Fitting a nanobody to a carboxyltransferase domain

How does a binder grip a surface where nonpolar rings, charged side chains and backbone polar groups lie side by side? Covering nonpolar surface is usually favorable, but a polar group that loses its water needs a new partner. The target here, a carboxyltransferase domain-containing protein from Pseudomonadota, poses this problem across a patch of loops and strands. All structures and binding outcomes below come from computation, not from measurement.

The target sequence is: MPKAYLLSDRAIQIDWATSVYPTELALFREELIQSFETQDWPVCQCVQTDQSITVLFENSIVVTGRCEALLDQLDRTLTKLGKVRMDANKPGCHHHIVVHYGGVAGQDLDWLAGQTGLSPTEVIDLHSSIIYTVQFLGFLPGFAYLTGLPKQLQFPRRETPRPRVPAGTLAIAAHYCAVYPWESPGGWHLMGHVEQVLFDPERTDQEGHSLFKAGDTVQFIRADHA

The starting nanobody is: DVQLVESGGGLVQAGGSLGLSCAASGTIRNIQIMGWYRQAPGKQREMVATSYNNGATEYADSAKGRFTISRDNAKNTVYLQMNSLKPEDTAVYYCNYLLQLGPAFEPAYWGQGTQVTVSS

Predicted complex (target, then binder):
């Protein structure tokens, strides 16, 4: 059972003491959002990491006297999720994503090669040889945090982010890789370009406008090796 | 999700000026970038102006010399003063806040947009 507690007068923190499956945490986040909407809670923000969820509210939940009702609601939601854990262990979909490594879109490939002592081709081979797992989805719709990045490629994001990272840019930072679903600012190290649409608001499945779901697996295929 | 709310958009004649503002609902910490982006009909979203947490600014070529970004850190509010407006500046303008929460985690928040229309 995860542990839920007040982080501040406007925030609830939910922590898992042990590892959780990505699909389990994503399902919990979705169920939690739905529960708050149904009960008309003024949620500002619901942040997921690999082992936690933080819920921020527009107004102080302590001052309004609704704190006990909120904790009761969280307890019922947590109990309900215990029933869902078996489904969250099912294998996700496997995706093959074609990448054009290097060039304008892969501006940081040479930097990565220099940091690792590998050639640019060896960096590409190392990155593309891995089957990644979608750990969780971020705030930007369709931005999926993929885990499995080899330790040799693990560097923190840039201190100064770029104000413009184009849609479809493949990038890495720390132990994650991701593909930017739309142009946005970002400090991750840029490796290449993906033409596959990762976020499509015209898809009919509900909160599934994103191609990737937590628990899916991804393999990147070099465009010149097709 | 945190909401960013833009205001100040509207209709203006070419050569005119508009001031946009964007405020966050609630408290947001660790903001590294506050910026303005725009999307004209049939075009991709593009950066217009960026304000870094160290006070540095950056502008798209189309905005240099005409637009000025500024911020009020106490209110977590970012402003865009747009002067010498041209019909090609017609677009929905979005504000964006980029946070830094760790060596990888840098979530971006976007507003719903405000329409700016510049008539010839």
């Amino acid at each position: 059972m995860p542990k839920a507690y007040l982080l501040s007068d406007r925030a609830i923190q939910i922590d898992w003491a042990t590892s959780v499956y990505p699909t389990e945490l994503a399902l919990f986040r979705e169920e939690l959002i739905q529960s708050f909407e149904t009960q008309d809670w003024p949620v500002c923000q619901c942040v997921q990491t690999d082992q936690s969820i933080t819920v921020l509210f527009e107004n102080s939940i302590v001052v309004t006297g609704r704190c006990e009702a909120l904790l009761d609601q969280l307890d019922r939601t947590l109990t309900k999720l215990g029933k869902v854990r078996m489904d969250a262990n099912k294998p996700g979909c496997h995706h093959h994503i074609v990448v054009h490594y290097g060039g304008v879109a892969g501006q940081d490939l040479d930097w990565l090669a220099g940091q690792t002592g590998l050639s640019p081709t060896e960096v590409i081979d190392l990155h593309s040889s891995i089957i990644y797992t979608v750990q969780f989805l971020g705030f930007l719709p369709g931005f999926a945090y993929l885990t499995g990045l080899p330790k040799q490629l693990q560097f923190p994001r840039r201190e100064t982010p770029r104000p413009r990272v184009p849609a479809g840019t493949l990038a890495i930072a720390a132990h994650y890789c991701a593909v930017y679903p739309w142009e946005s600012p970002g400090g991750w190290h840029l490796m290449g370009h993906v033409e596959q649409v990762l976020f499509d608001p015209e898809r009919t499945d509900q909160e599934g406008h994103s191609l990737f779901k937590a628990g899916d697996t991804v393999q990147f295929i070099r465009a010149d090796h097709a | 999700d945190v909401q960013l709310v833009e205001s100040g958009g509207g209709l203006v004649q070419a050569g005119g000026s508009l001031g946009l503002s964007c405020a966050a609902s609630g408290t947001i910490r660790n903001i590294q970038i506050m910026g303005w982006y725009r999307q004209a009909p049939g075009k991709q979203r593009e950066m217009v102006a960026t304000s870094y947490n160290n006070g540095a600014t950056e502008y798209a070529d189309s905005a240099k010399g005409r637009f000025t970004i500024s911020r009020d850190n106490a209110k977590n509010t970012v402003y865009l003063q747009m002067n010498s407006l041209k019909p090609e500046d017609t677009a929905v303008y979005y504000c964006n806040y980029l946070l830094q929460l760790g060596p990888a985690f840098e979530p971006a928040y976007w507003g719903q947009g405000t329409q700016v229309t510049v008539s010839s």

Residues are numbered sequentially along each chain, without an antibody numbering scheme. Mutations are always in the nanobody, whose binding loops are CDR1, CDR2 and CDR3, and the residues it touches are the target's. Each mutant is compared with the working design, the best so far, which at first is the starting nanobody.

What comes of changing glutamine 100 to proline? This CDR3 glutamine lies against target Arg157 and hydrogen-bonds to it. The mutant is predicted to bind worse and cannot be placed reliably on the target. Proline lacks the side-chain amide and restricts the backbone, and either could explain the loss.

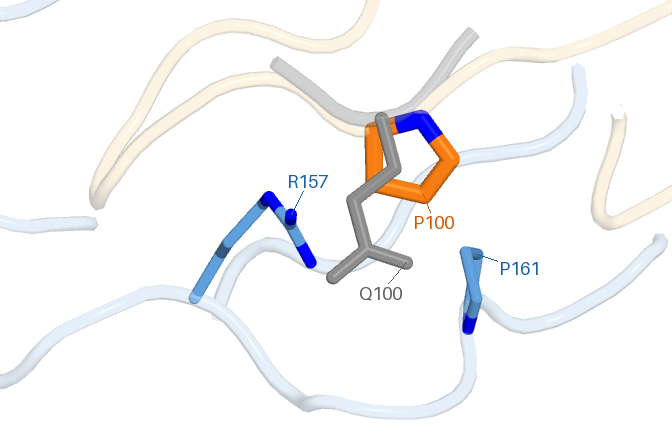
Glutamine 100 to proline, with the old side chain in gray, the new one in orange, and target Arg157 and Pro161 in blue. Only one of the repeated predictions is pictured each time, with dashes for its possible hydrogen bonds; the description keeps to bonds found in a majority of the models.

How does the complex respond to changing leucine 98 to glutamine? The leucine, in CDR3, rests on target Pro161 and Pro185. Predicted affinity decreases sharply, and no dependable binding geometry emerges. A polar amide is probably a poor partner for two proline rings, which offer nothing to replace its water.

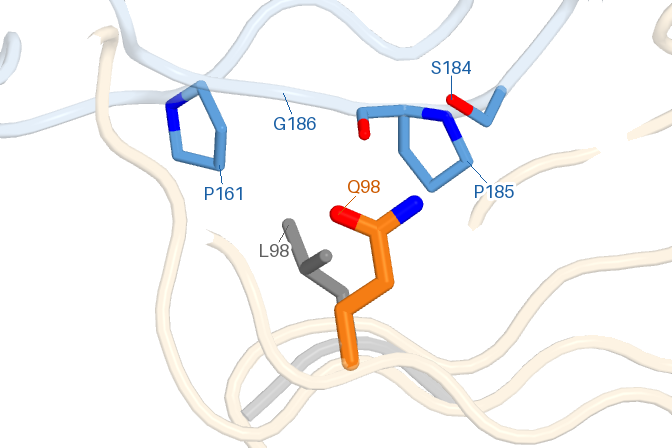
Leucine 98 to glutamine, with the mutant overlaid on the earlier pose near target Pro161, Ser184, Pro185 and Gly186.

What about glutamate 106 to methionine? This CDR3 glutamate touches target Arg157, Gly186, Gly187 and Trp188, and hydrogen-bonds to Tyr180 and the backbone of Gly187. The result is a large predicted loss, with the nanobody's placement left uncertain. Methionine has similar reach but no carboxylate, which suggests that polar interactions matter here.

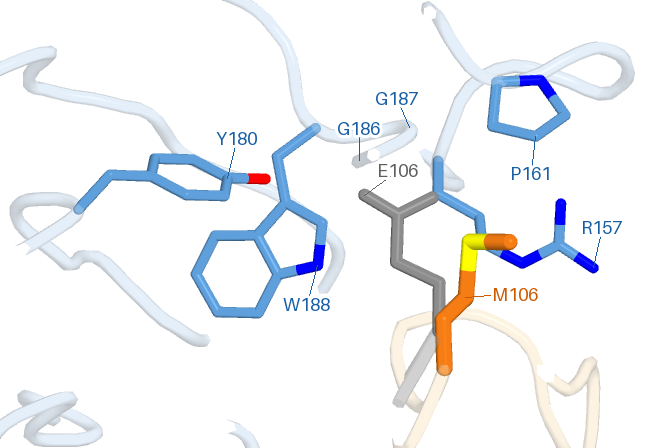
Glutamate 106 to methionine among target Arg157, Tyr180, Gly186, Gly187 and Trp188.

What if glutamine 100 to proline is combined with proline 103 to isoleucine and proline 107 to arginine? In CDR3, Gln100 bonds to target Arg157 and Pro107 rests on Phe139, while Pro103 touches Pro156 and Ala174 and pairs backbone to backbone with Arg157. This mutant is predicted to bind better and becomes the working design.

The nanobody shifts, bringing its framework Tyr37 against target Glu183 and Ser184 and its Leu98 against Phe139, while some packing on target Tyr176 and Trp188 is lost. Pro100 touches Arg157 without the hydrogen bond, Ile103 keeps its predecessor's contacts, and Arg107 only grazes Phe139. Since Pro100 alone is unfavorable, its effect seems to depend on its neighbors, perhaps because relocating the prolines lets the loop settle differently.

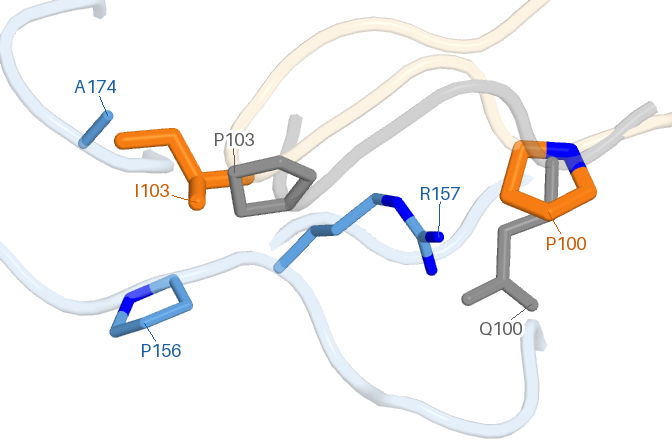
Proline 103 to isoleucine and glutamine 100 to proline, with the old binder overlaid on the new pose near target Pro156, Arg157 and Ala174.

What follows from arginine 29 to phenylalanine, proline 100 to glutamate and isoleucine 103 to proline? The nanobody's Arg29, in CDR1, has no consistent target partner. Pro100 touches Arg157, and Ile103 meets Pro156, Ala174 and the Arg157 backbone. Together the mutations are predicted to destabilize the complex severely. With no trustworthy pose, contacts cannot explain why, though moving a proline again may disturb the loop.

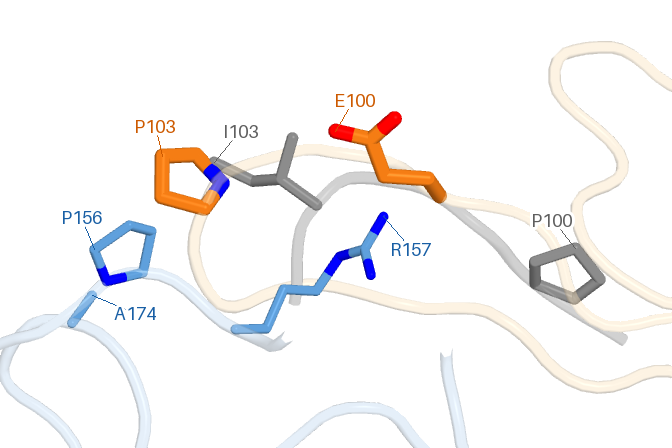
Isoleucine 103 to proline and proline 100 to glutamate beside target Pro156, Arg157 and Ala174.

What is the effect of threonine 27 to leucine? This CDR1 threonine just brushes target Glu37. Predicted affinity is essentially unchanged, and the working design keeps threonine. Leucine finds no lasting contact, so the position probably lies too far out for its nonpolar surface to count.

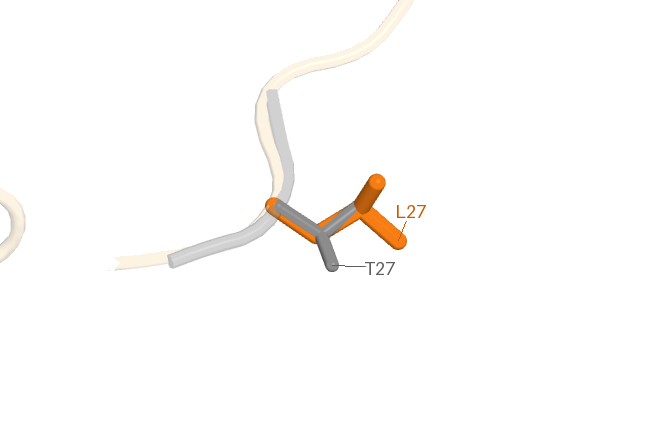
Threonine 27 to leucine, with the old binder overlaid on the new pose and no target residue near enough to draw.

How do threonine 27 to asparagine, glutamine 32 to histidine and phenylalanine 105 to leucine fare together? Thr27 skims target Glu37, while Gln32, also in CDR1, touches Pro161 and bonds to the Glu159 backbone. In CDR3, Phe105 sits against Phe136, Tyr145 and Tyr176. The mutant is inferior by the score. Asn27 remains peripheral, His32 keeps Pro161 but lacks the hydrogen bond, and Leu105 no longer reaches Phe136. Either missing interaction could contribute.

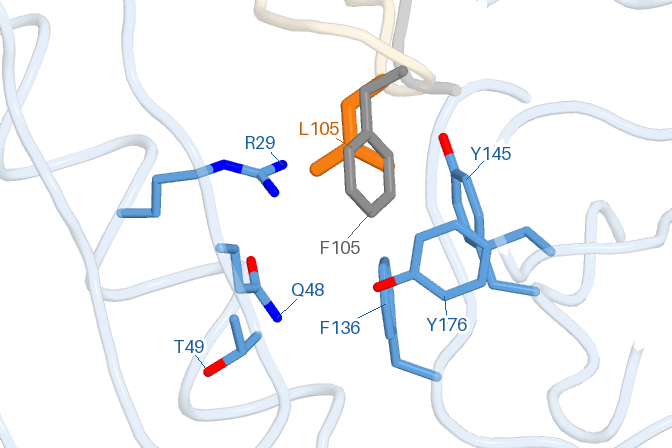
Phenylalanine 105 to leucine, with target residues including Phe136, Tyr145 and Tyr176.

What happens on changing leucine 98 to phenylalanine? The leucine now touches target Phe139, Pro161 and Pro185. This mutation is predicted to stabilize the complex and is carried forward. Phe98 keeps those partners and adds Gly186, and the nanobody's Glu106 gains a salt bridge to target Arg157. Meanwhile its Tyr52 leaves Thr160 and its Gly102 loses a bond to Arg157. Aromatic faces pack well against proline rings, and a preference for nonpolar surface would also explain the loss with glutamine.

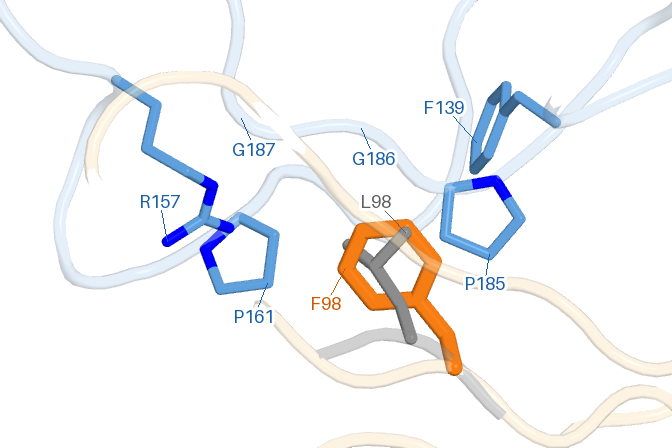
Leucine 98 to phenylalanine among target Phe139, Arg157, Pro161, Pro185, Gly186 and Gly187.

What do isoleucine 33 to phenylalanine, threonine 50 to valine and proline 100 to glutamate do together? Ile33 in CDR1 touches target Pro161 and Pro185, Thr50 in CDR2 touches Pro163, and Pro100 touches Arg157. The mutant is predicted to bind much worse. Those contacts persist and Phe33 adds Pro163, but the nanobody moves. Its Gln32 and Met47 lose hydrogen bonds to target Glu159 and Glu183, and its Asn96 leaves Pro185. The larger ring may push the partners out of register, although no mutation is tested alone.

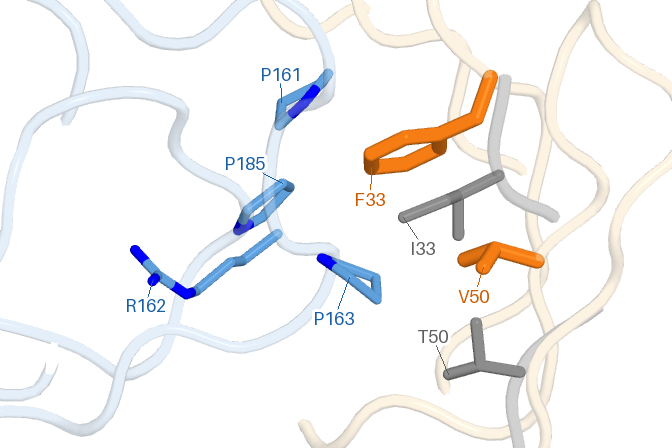
Isoleucine 33 to phenylalanine and threonine 50 to valine near target Pro161, Arg162, Pro163 and Pro185.

What about arginine 29 to tyrosine, isoleucine 103 to aspartate and alanine 104 to leucine? The nanobody's Arg29 now forms a salt bridge with target Asp40. Ile103 meets Pro156, Ala174 and the Arg157 backbone, while Ala104 touches Ala173 and bonds through its backbone to Trp188. Predicted affinity decreases. Tyr29 trades the salt bridge for contact with Arg10, Asp103 scarcely reaches Arg157, and Leu104 adds Ala174 and Tyr176 but loses the Trp188 bond. A charge at the nonpolar spot held by Ile103 plausibly loosens the loop, though the other mutations may share the blame.

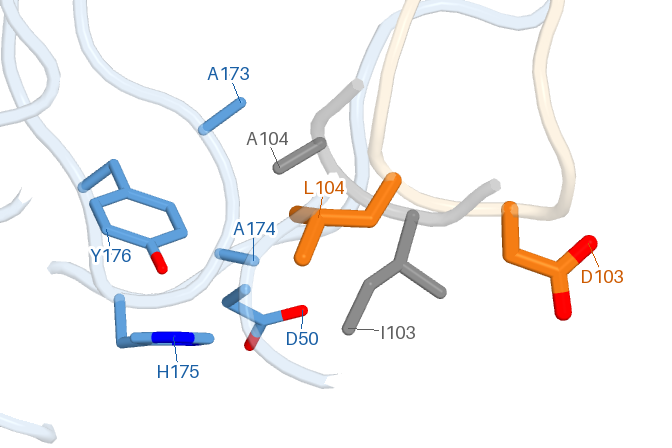
Alanine 104 to leucine and isoleucine 103 to aspartate, with the old binder overlaid on the new pose near target Ala173, Ala174, His175 and Tyr176.

How does a mutant with tyrosine 52 to arginine, alanine 104 to phenylalanine and phenylalanine 105 to leucine compare? Tyr52 in CDR2 rests on target Pro163, Ala104 meets Ala173 and Trp188, and Phe105 touches the target's Arg29, Phe136, Tyr145 and Tyr176. The combination brings a predicted gain, and all three mutations enter the working design.

In a shifted pose, Phe104 lies against Leu7, Tyr145, Ala173, Ala174, Tyr176 and Trp188, preserving the backbone bond to Trp188. Leu105 retains only Tyr145, Arg52 bonds to the Pro161 backbone, and the nanobody's framework Arg45 reaches target Trp182. Phe104 appears to fill a nonpolar hollow. Leu105, earlier part of an unfavorable mutant, may make room for it, but the credit cannot be divided.

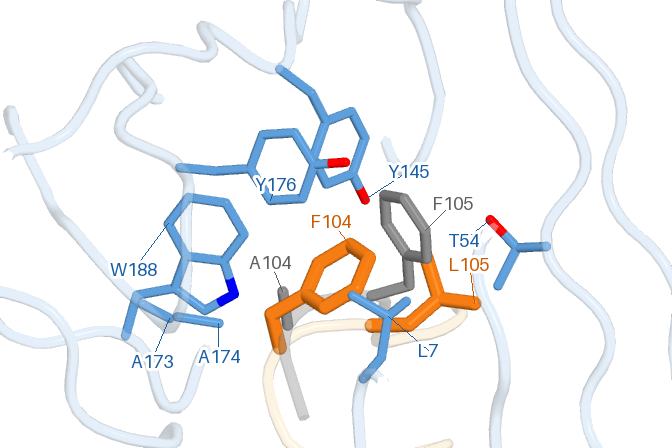
Alanine 104 to phenylalanine and phenylalanine 105 to leucine among target Leu7, Tyr145, Ala173, Ala174, Tyr176 and Trp188.

What does alanine 108 to methionine do? This CDR3 alanine sits against target Phe139. The mutation is predicted to destabilize the complex. Methionine also reaches Leu140, Ser184 and Pro185, but the nanobody shifts and its Asn96 loses Pro185. The long side chain may gain its contacts at the expense of the surrounding fit.

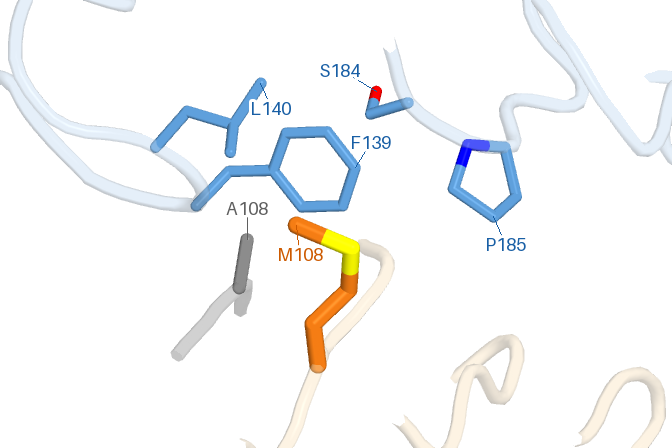
Alanine 108 to methionine beside target Phe139, Leu140, Ser184 and Pro185.

What results from glutamine 32 to methionine, asparagine 96 to glycine and leucine 101 to tyrosine? Gln32 touches target Pro161, and in CDR3 Asn96 touches Pro185 and Leu101 touches Leu56. By the score, this mutant is far inferior. Met32 keeps Pro161, Gly96 has no stable partner, and Tyr101 only skims the target's Ile33 and Arg157. The nanobody moves, and its Tyr37 loses a hydrogen bond to the Pro163 backbone and contact with Glu183 and Ser184. Changes in CDR3 may thus unseat the framework as well.

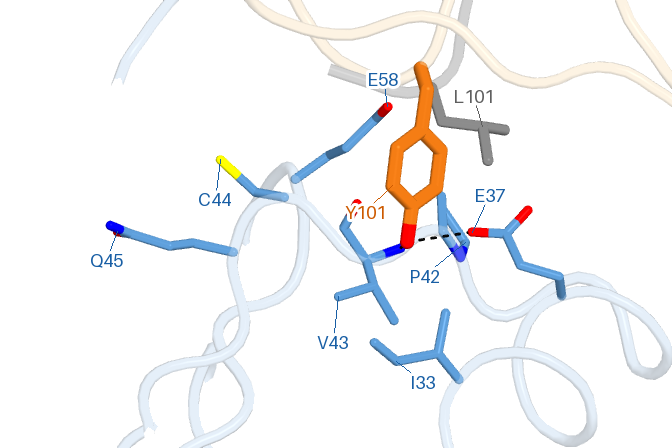
Leucine 101 to tyrosine, with target residues including Ile33, Glu37, Gln45 and Glu58.

What if arginine 52 to tryptophan accompanies phenylalanine 104 to tryptophan and glutamate 106 to methionine? Arg52 bonds to the target's Pro161 backbone, and Phe104 occupies the hollow by Tyr176 and Trp188. Glu106 pairs with Arg157 and bonds to the Gly187 backbone. The predicted loss is large, and no convincing pose is found. Methionine 106 is very unfavorable alone in the starting design and could be enough to explain this, so little can be inferred about either tryptophan.

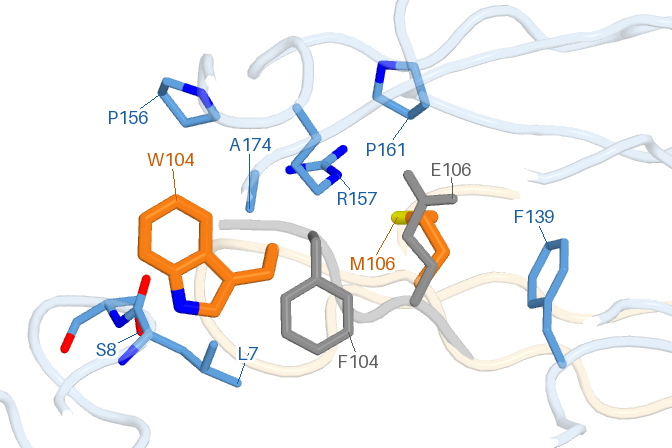
Phenylalanine 104 to tryptophan and glutamate 106 to methionine, with the mutant overlaid on the earlier pose near target Leu7, Phe139, Arg157 and Ala174.

How does glycine 102 to tyrosine affect the complex? This CDR3 glycine makes only glancing contact with target Arg157. Predicted affinity decreases steeply. Tyr102 bonds to Arg157 through its backbone, but the pose changes, parting the nanobody's Ile103 from Ala174 and breaking the salt bridge of its Glu106. Glycine may permit a loop shape that a bulky residue cannot adopt.

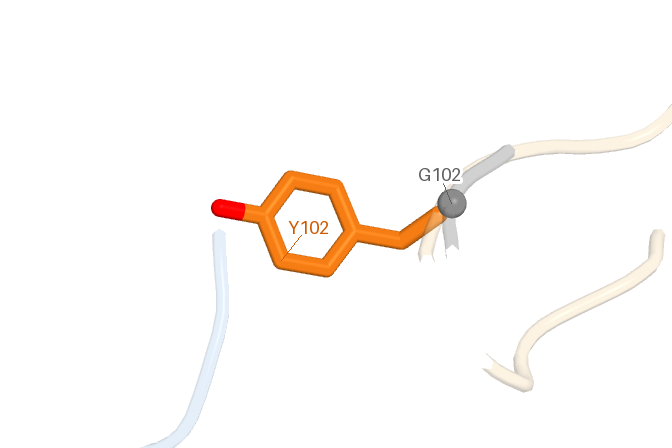
Glycine 102 to tyrosine, with the old binder overlaid on the new pose and no target residue close enough to show.

What comes of asparagine 96 to aspartate, leucine 101 to valine and phenylalanine 104 to tyrosine? Asn96 touches target Pro185, Leu101 touches Leu56, and Phe104 lies in its nonpolar hollow. The mutant is predicted to bind far worse. Its placement is too uncertain for contacts to give a reason. Each mutation looks modest, but a charge beside Pro185, a shorter reach toward Leu56 or a buried hydroxyl could each be costly.

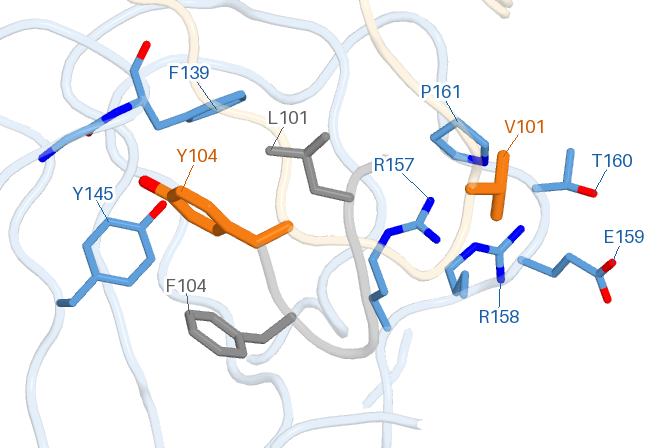
Phenylalanine 104 to tyrosine and leucine 101 to valine, with the mutant overlaid on the earlier pose near target Phe139, Tyr145, Arg157 and Pro161.

The best design overall carries tyrosine 52 to arginine, leucine 98 to phenylalanine, glutamine 100 to proline, proline 103 to isoleucine, alanine 104 to phenylalanine, phenylalanine 105 to leucine and proline 107 to arginine. It is predicted to bind far better than the starting nanobody, and its interface is modelled with confidence.

Its sequence is: DVQLVESGGGLVQAGGSLGLSCAASGTIRNIQIMGWYRQAPGKQREMVATSRNNGATEYADSAKGRFTISRDNAKNTVYLQMNSLKPEDTAVYYCNYFLPLGIFLERAYWGQGTQVTVSS

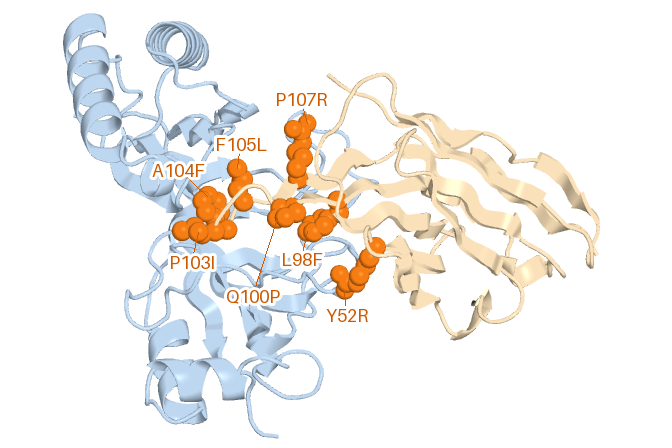
The whole final complex, with the target in pale blue, the nanobody in pale orange, and side chains that differ from the start as orange spheres.

Against this target, the predictions favor a CDR3 that combines nonpolar packing with a charged anchor. The clearest evidence, from single mutations, supports phenylalanine at 98 against target Phe139, Pro161 and Pro185, glutamate at 106 facing Arg157 and the Gly187 backbone, glycine at 102 and a small side chain at 108. Combined mutations support phenylalanine at 104 in the hollow around target Tyr145, Tyr176 and Trp188, accompanied by the nanobody's Leu105 and Arg52. They also support isoleucine at 103 against target Pro156 and Ala174, accompanied by the nanobody's Pro100 and Arg107.

The predictions also favor keeping the framework hydrogen bonds from Tyr37 and Met47 to target Pro163 and Glu183, and the contact of the nanobody's Asn96 with Pro185. They argue against a polar side chain at 98, a nonpolar one at 106, bulk at 102 or 108 and, less certainly, acidic residues at 96, 100 or 103. Larger side chains appear to be favored where they fill available space while leaving these anchors in place.